# Side-chain swaps in a nanobody against a DUF3617 family protein

Target, a DUF3617 family protein from Erythrobacteraceae: MQNTVTFRTGLISLLAMAAVGAPYAASQAQDNSLEALNKMTPGSWEIRYRPDGSRQRVCIRDGRDLIQLRHPQGGCSRYIVEDTANRATVHYTCRGHGSGRTQIRLETPQIAQIESQGILDGSPFQFSAEARRLGKC

Starting nanobody, numbered sequentially along the chain: EVQLLESGGGEVQPGGSLRLSCAASGFSVSTSSLSWYRQAPGKQREWVSVIFSDGFTSYAESVKGRFTISRDNAKNTLYLQMSSLRAEDTAVYYCAKLEFVGNKLNKYWGQGTLVTVKP

A model of the two together, with the target as the first chain:
């Protein structure tokens, strides 16, 4: 069902939207966007993966540093799928290394929920995790 | 017990279409991440497409725009609609159930179905 109604193909996906003329959404992809991620307090954060409880620590400047946990090498282009006061969804593509789609839902400036899925070097990945700030790096 | 059974393979001309099916038992396709892989003669098995448990899909660059992954929850079946087929699409196609545990991916395979695109 998603194929018929989802803006994944939607608005800026742009592809389906050539005819629907939704340029406003495209023009809103500014550096000030991703409000939920801007609210995340800088510092040392623990990423606790579900269900096995494995953990990873990451130093962040803001929530953007949590978008590409499976593609840490950088150099990827990003496309904003969803941008609300407490939720961000970003599709990213890393040429030659795959792509991902990450949703971050902010609960407080120190607690967020992460859902991410995509392809890393020709292999699917998917994870669910809670990110929680521990303190300063 | 997880079981996956592929069907729908066969011979086609370049530019032709086929729909592959993967009948699942022992789990629900509606709450699972499922994938198609393929293995051409003499090559390693490669990822083709995935549908994640939430319905999000992704495709290998070589098939994007030509292949469509979908599922039918009532029939507990995964599909791969292939169109604009090319000689390089010739391979045994495998359905896989994906199990993600933290950083680990476990795959449960079907037996495969052969697709041959005649030159």
């Amino acid at each position: 069902m998603q194929n018929t109604v989802t803006f994944r193909t939607g608005l800026i996906s742009l592809l389906a939207m050539a005819a629907v003329g939704a340029p406003y959404a495209a023009s809103q992809a500014q550096d000030n966007s991703l409000e939920a991620l801007n609210k995340m307090t800088p510092g040392s954060w623990e990423i606790r993966y579900r269900p096995d409880g494995s953990r990873q620590r990451v130093c962040i400047r803001d929530g953007r540093d949590l978008i590409q946990l499976r593609h840490p090498q950088g150099g990827c282009s990003r496309y904003i799928v969803e941008d609300t006061a407490n939720r961000a969804t970003v599709h990213y593509t890393c040429r030659g290394h795959g792509s991902g789609r990450t949703q971050i839902r902010l609960e407080t400036p120190q607690i967020a929920q992460i859902e991410s899925q995509g392809i890393l070097d020709g292999s699917p990945f998917q994870f669910s995790a809670e990110a929680r700030r521990l303190g300063k790096c | 017990e997880v079981q996956l059974l592929e069907s729908g393979g066969g011979e086609v001309q370049p530019g032709g279409s086929l729909r592959l099916s993967c009948a699942a038992s022992g789990f629900s396709v509606s709450t699972s991440s499922l994938s198609w892989y393929r293995q051409a003669p003499g090559k390693q098995r490669e990822w083709v497409s995935v549908i994640f448990s939430d319905g999000f899909t992704s495709y290998a660059e070589s098939v994007k725009g030509r292949f469509t992954i979908s599922r039918d929850n009532a029939k507990n079946t995964l599909y791969l609609q292939m169109s604009s087929l090319r000689a390089e699409d010739t391979a045994v196609y495998y359905c896989a159930k994906l199990e993600f545990v933290g950083n680990k991916l476990n795959k449960y395979w079907g037996q495969g179905t052969l697709v041959t695109v005649k030159p």

All structures and binding effects described here are computed, not measured.

## Phe52→Gln/Phe100→Lys

For the Phe52→Gln/Phe100→Lys design, we expect binding to be far weaker than for its parent, the starting nanobody. In the parent, Phe52 of CDR2 lies against target Gln117, Gly118 and Gln126, while Phe100 of CDR3 covers target Pro124, Phe125 and Gln126. With both rings replaced by flexible polar side chains, no reliable complex emerges.

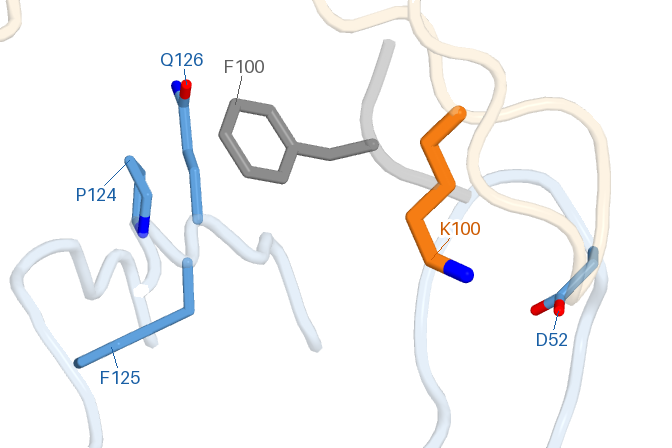
Phe100→Lys laid onto the parent's pose, with the old side chain gray, the new one orange and target Asp52, Pro124, Phe125 and Gln126 blue. Only one of the repeated predictions is pictured each time, with dashes for its possible hydrogen bonds; the discussion ignores those that don't recur across predictions.

## Ser58→Glu

Relative to the parent, Ser58→Glu makes the predicted interaction stronger. The CDR2 serine only grazes target Ser99 and Ile119, whereas glutamate hydrogen-bonds to the first and rests against the second. Its longer reach probably explains the gain, and this design becomes the parent.

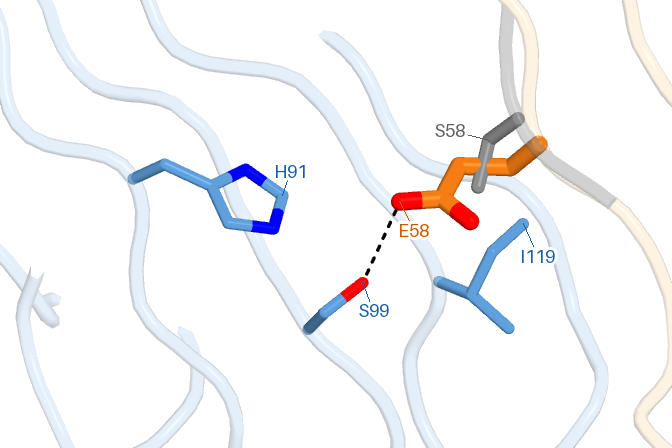
Ser58→Glu beside target His91, Ser99 and Ile119.

## Val50→Thr

Predicted binding after Val50→Thr is about the same. The CDR2 valine sits against target Pro124, while the similarly shaped but more polar threonine only brushes that proline and target Ile119. The looser contact seems to cost little, and the parent keeps valine.

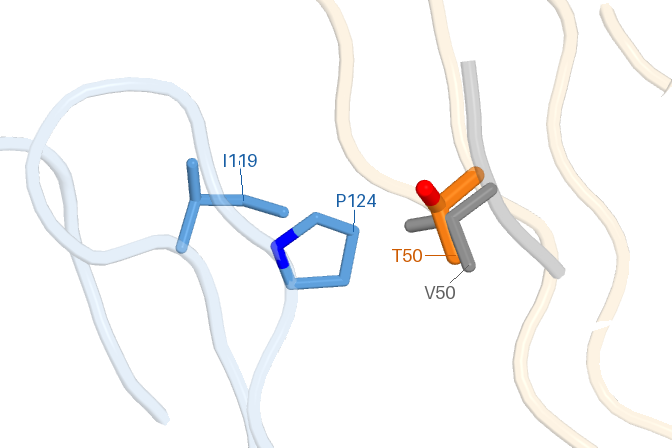
Val50→Thr near target Ile119 and Pro124.

## Phe52→His

The design with Phe52→His is predicted to be a far weaker hit than the parent. It cannot be placed on the target with confidence. Although aromatic, histidine is smaller and more polar than phenylalanine, and presumably fits less well over target Gln117, Gly118 and Gln126.

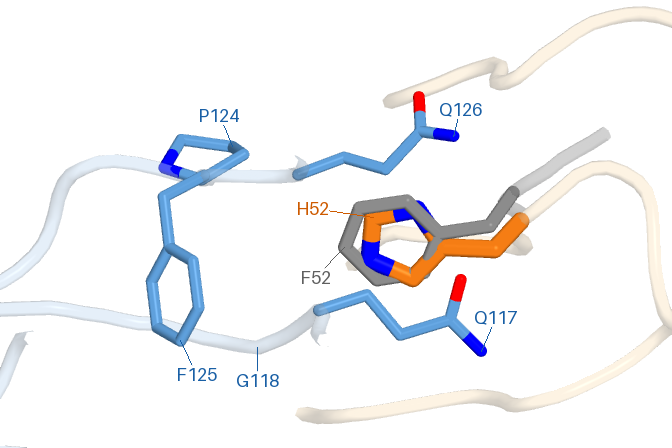
Phe52→His with target Gln117, Gly118 and Gln126.

## Phe100→Tyr

For the Phe100→Tyr design, we expect much weaker binding than the parent's. Tyrosine stays against target Phe125 and Gln126 but leaves Pro124, and framework Trp47 loses target Gly122. New contacts from binder Ser53 to target Gln126 and binder Val101 to target Asp52 do not compensate, suggesting that the added hydroxyl unsettles a close fit.

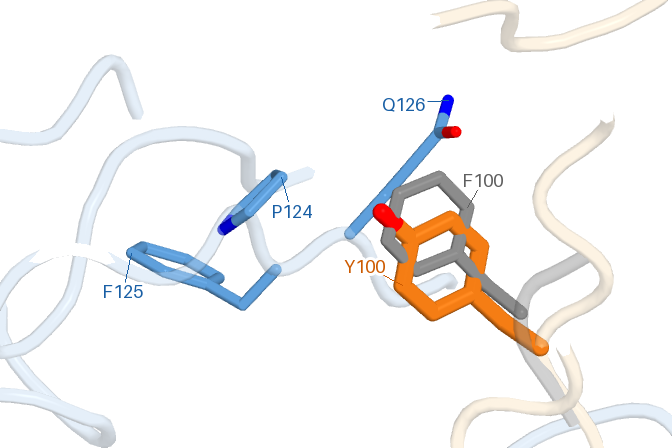
Phe100→Tyr beside target Pro124, Phe125 and Gln126.

## Phe100→Met

Compared with the parent, Phe100→Met greatly weakens the modelled interaction. Methionine meets target Gln126 and Phe127 but gives up Pro124 and Phe125, and binder Trp47 again parts from target Gly122. A flexible hydrophobic chain apparently cannot stand in for the flat ring.

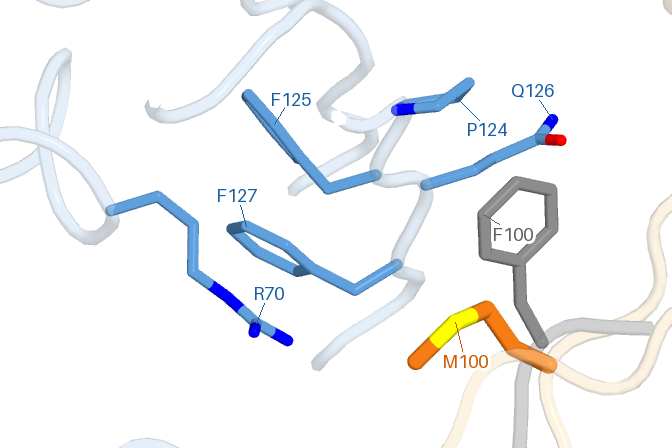
Phe100→Met with target Arg70 and Pro124 through Phe127.

## Ser33→Leu

Computed binding after Ser33→Leu is weaker. Both the parent's serine and the leucine at this CDR1 position make only marginal contact with target Gln126, so the local contacts explain little. Binder Phe100 does lose target Pro124, possibly an indirect effect of the added bulk.

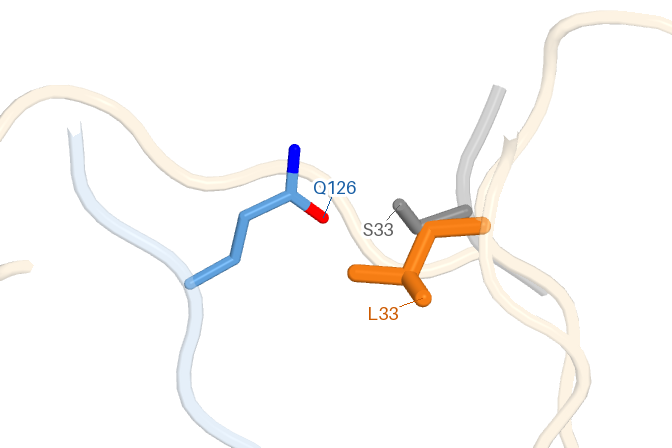
Ser33→Leu next to target Gln126.

## Leu98→Lys

The nanobody with Leu98→Lys is modelled as a far weaker hit than the parent. Leu98 of CDR3 is one of several hydrophobic side chains around target Pro124, and the lysine design has no dependable binding mode. Burying a charge against the nonpolar proline ring is likely to be costly.

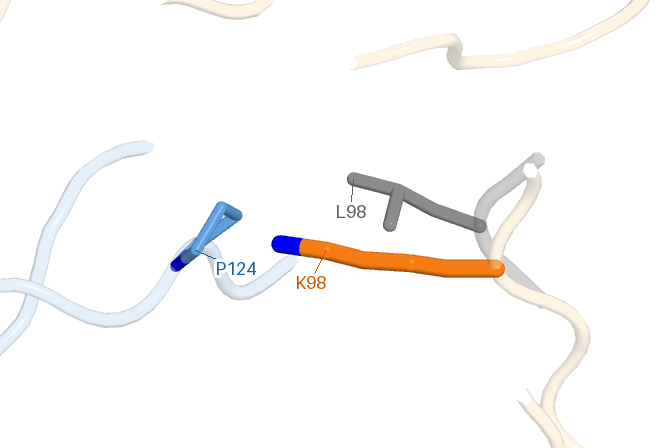
Leu98→Lys laid onto the parent's pose beside target Pro124.

## Val50→Asp/Gly102→Gln

For Val50→Asp/Gly102→Gln, we expect binding to fall far below the parent's. In the parent, Val50 contacts target Pro124, and Gly102 of CDR3 skims target Arg50, Pro51, Asp52, Arg70, Gln126 and Phe127. The new design yields no convincing complex. A charge beside the proline, crowding where glycine sat, or both could be responsible.

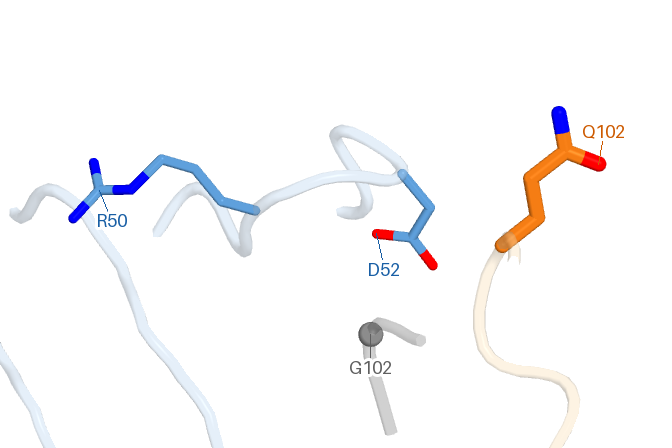
Gly102→Gln laid onto the parent's pose near target Arg50 and Asp52.

## Phe52→Ser

Relative to the parent, Phe52→Ser makes the predicted interaction far weaker. The nanobody's placement becomes uncertain. Serine is probably too small to cover target Gln117, Gly118 and Gln126, where the glycine's lack of a side chain leaves backbone open to a flat ring.

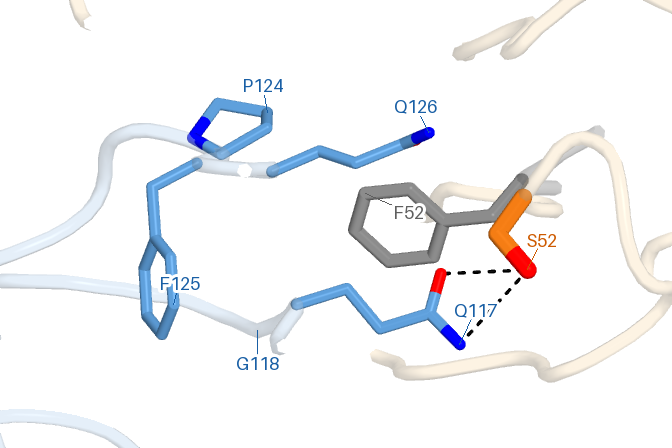
Phe52→Ser with target Gln117, Gly118 and Gln126.

## Leu98→Trp/Leu105→Gln

Binding after Leu98→Trp/Leu105→Gln is predicted to be weaker. Both CDR3 leucines touch target Pro124; tryptophan keeps that contact, while glutamine hydrogen-bonds to the proline's backbone instead. Binder Tyr37 and Glu58 gain hydrogen bonds to the target's Gly122 backbone and His91, respectively, and binder Val50 gains target Ile119.

However, binder Trp47 loses target Pro124, and binder Glu58 loses target Ile119. The lost packing may outweigh the new bonds, though neither swap can be blamed alone.

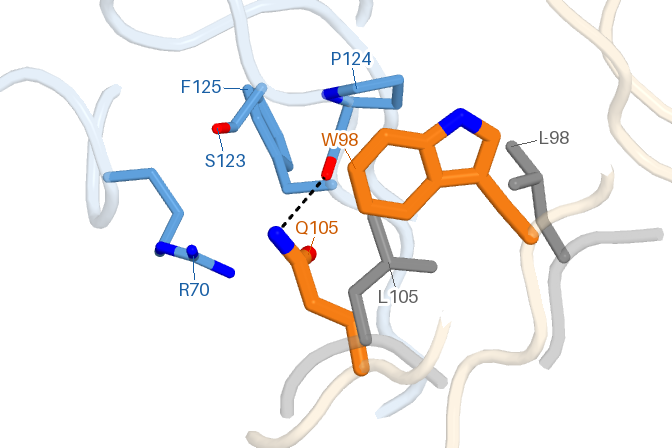
Leu98→Trp/Leu105→Gln with target Arg70, Ser123, Pro124 and Phe125.

## Phe52→Tyr

The design with Phe52→Tyr is a far weaker predicted hit than the parent. The ring still covers target Gln117 and Gly118 but no longer Gln126. Binder Trp47 also loses target Gly122, and binder Phe56 loses target Gln117, suggesting that even one extra hydroxyl disturbs the surrounding fit.

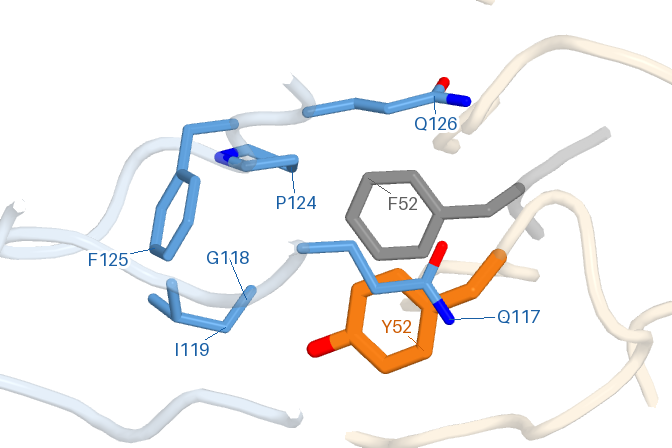
Phe52→Tyr beside target Gln117, Gly118, Ile119 and Gln126.

## Phe100→Leu

With Phe100→Leu, we expect binding to be far weaker than the parent's. Leucine contacts target Phe127 in place of Pro124, Phe125 and Gln126. Binder Asn103 picks up contacts with target Tyr49 and Arg70, and binder Leu105 with target Phe125, but these apparently cannot make up for the ring.

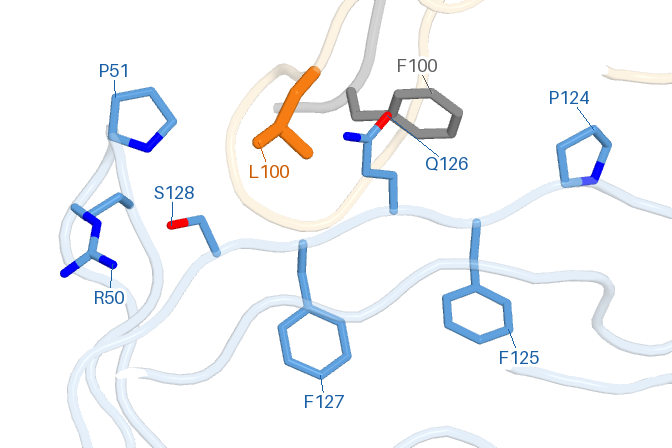
Phe100→Leu with target Arg50, Pro51 and Pro124 through Ser128.

## Phe52→Gln

Against the parent, Phe52→Gln alone makes the computed interaction much weaker. Without the ring over target Gln117, Gly118 and Gln126, no trustworthy arrangement is found. This swap is therefore damaging even without the Phe100→Lys that accompanied it earlier.

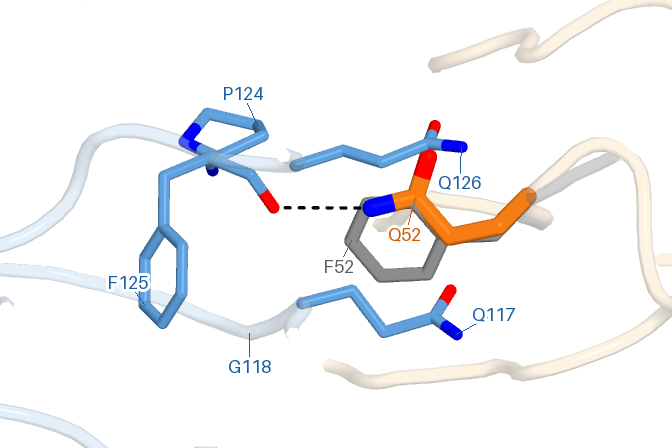
Phe52→Gln near target Gln117, Gly118 and Gln126.

## Phe100→Thr

Modelled binding after Phe100→Thr is weaker. The ring's packing across target Pro124, Phe125 and Gln126 gives way to a hydrogen bond with the Gln126 backbone, and binder Trp47 loses target Gly122. That bond may explain why threonine costs less than tyrosine, methionine or leucine.

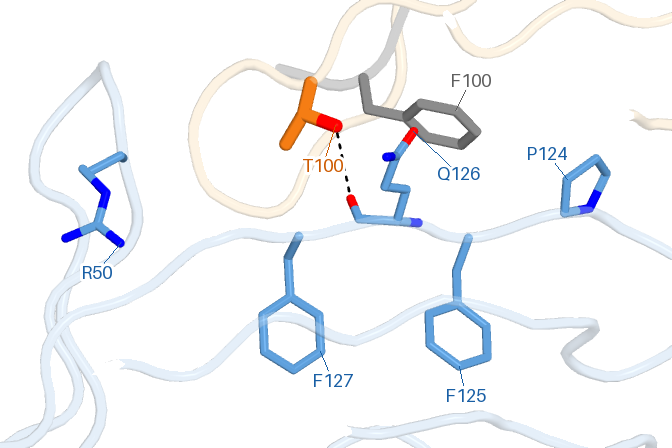
Phe100→Thr with target Arg50 and Pro124 through Phe127.

## Phe56→Gly/Val101→Tyr

The nanobody with Phe56→Gly/Val101→Tyr is predicted to be a stronger hit than the parent. In CDR2, Phe56 leans on target Arg101 and Gln117, whereas glycine only grazes Gln117. In CDR3, the valine's glancing contact with target Pro51 and Asp52 gives way to tyrosine packed against Pro51.

Aromatic rings pair well with proline, and glycine may relax CDR2, but the two contributions cannot be separated. Both swaps join Glu58 in the new parent.

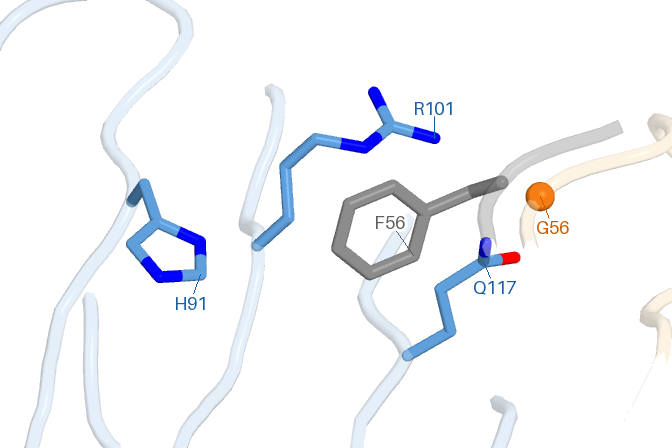
Phe56→Gly near target His91, Arg101 and Gln117.

## Glu58→Phe

For the Glu58→Phe design, we expect stronger binding than the parent's. In this parent, glutamate rests against target Ile119. Phenylalanine spreads across the target's strands, contacting His91, Ser99, Gly100, Gln117, Gly118 and Ile119, and binder Phe52 gains target Phe125. The two target glycines probably leave a shallow hollow suited to a ring, and the swap is kept.

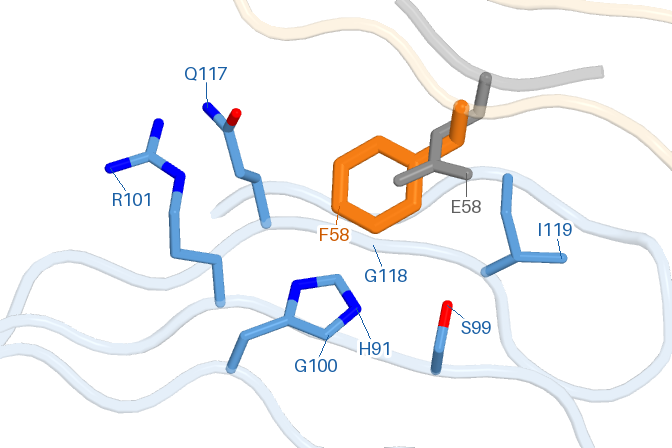
Glu58→Phe with target His91, Ser99, Gly100, Gln117, Gly118 and Ile119.

## Val50→Tyr/Phe100→Gln

Relative to the parent, Val50→Tyr/Phe100→Gln makes the predicted interaction far weaker. The parent's Val50 lightly touches target Ile119 and Pro124, and its Phe100 covers target Pro124 through Gln126. No well-defined complex results from the swaps. Loss of the Phe100 ring is a plausible cause, but crowding by tyrosine may also contribute.

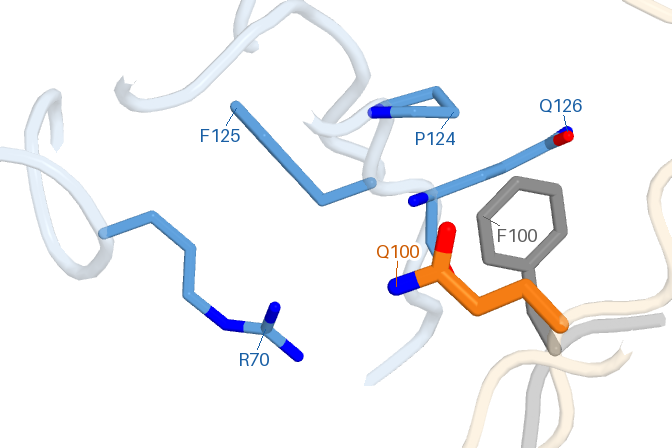
Phe100→Gln with target Arg70, Pro124, Phe125 and Gln126.

## Phe56→Gly/Ser58→Phe/Val101→Tyr

The best design overall carries Phe56→Gly/Ser58→Phe/Val101→Tyr. It is predicted to bind far more strongly than the starting nanobody, and its interface is modelled with confidence.

Final sequence: EVQLLESGGGEVQPGGSLRLSCAASGFSVSTSSLSWYRQAPGKQREWVSVIFSDGGTFYAESVKGRFTISRDNAKNTLYLQMSSLRAEDTAVYYCAKLEFYGNKLNKYWGQGTLVTVKP

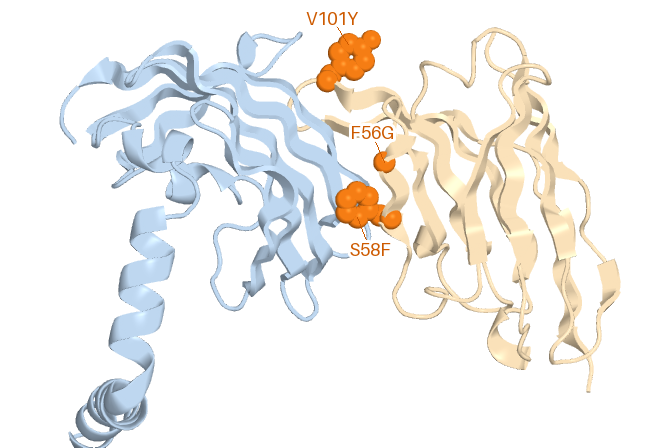
The whole final complex, with the target pale blue, the binder pale orange and the side chains that differ from the start as orange spheres.

The predictions favor a binder that lays phenylalanines 52, 58 and 100 across the target's strands: Phe52 over target Gln117, Gly118, Phe125 and Gln126, Phe58 over the patch around target Gly100 and Gly118, and Phe100 over target Pro124 through Gln126. Hydrophobic binder residues Trp47, Leu98 and Leu105 surround target Pro124, while binder Asp54 adds a salt bridge to target Arg101 and a hydrogen bond to target Gln117.

Elsewhere on the binder, the predictions favor Gly56 and Tyr101 as a pair, valine or threonine at 50, and serine over leucine at 33. They argue against charged side chains around target Pro124 and against every tested replacement of binder Phe52 or Phe100, even one as similar as tyrosine.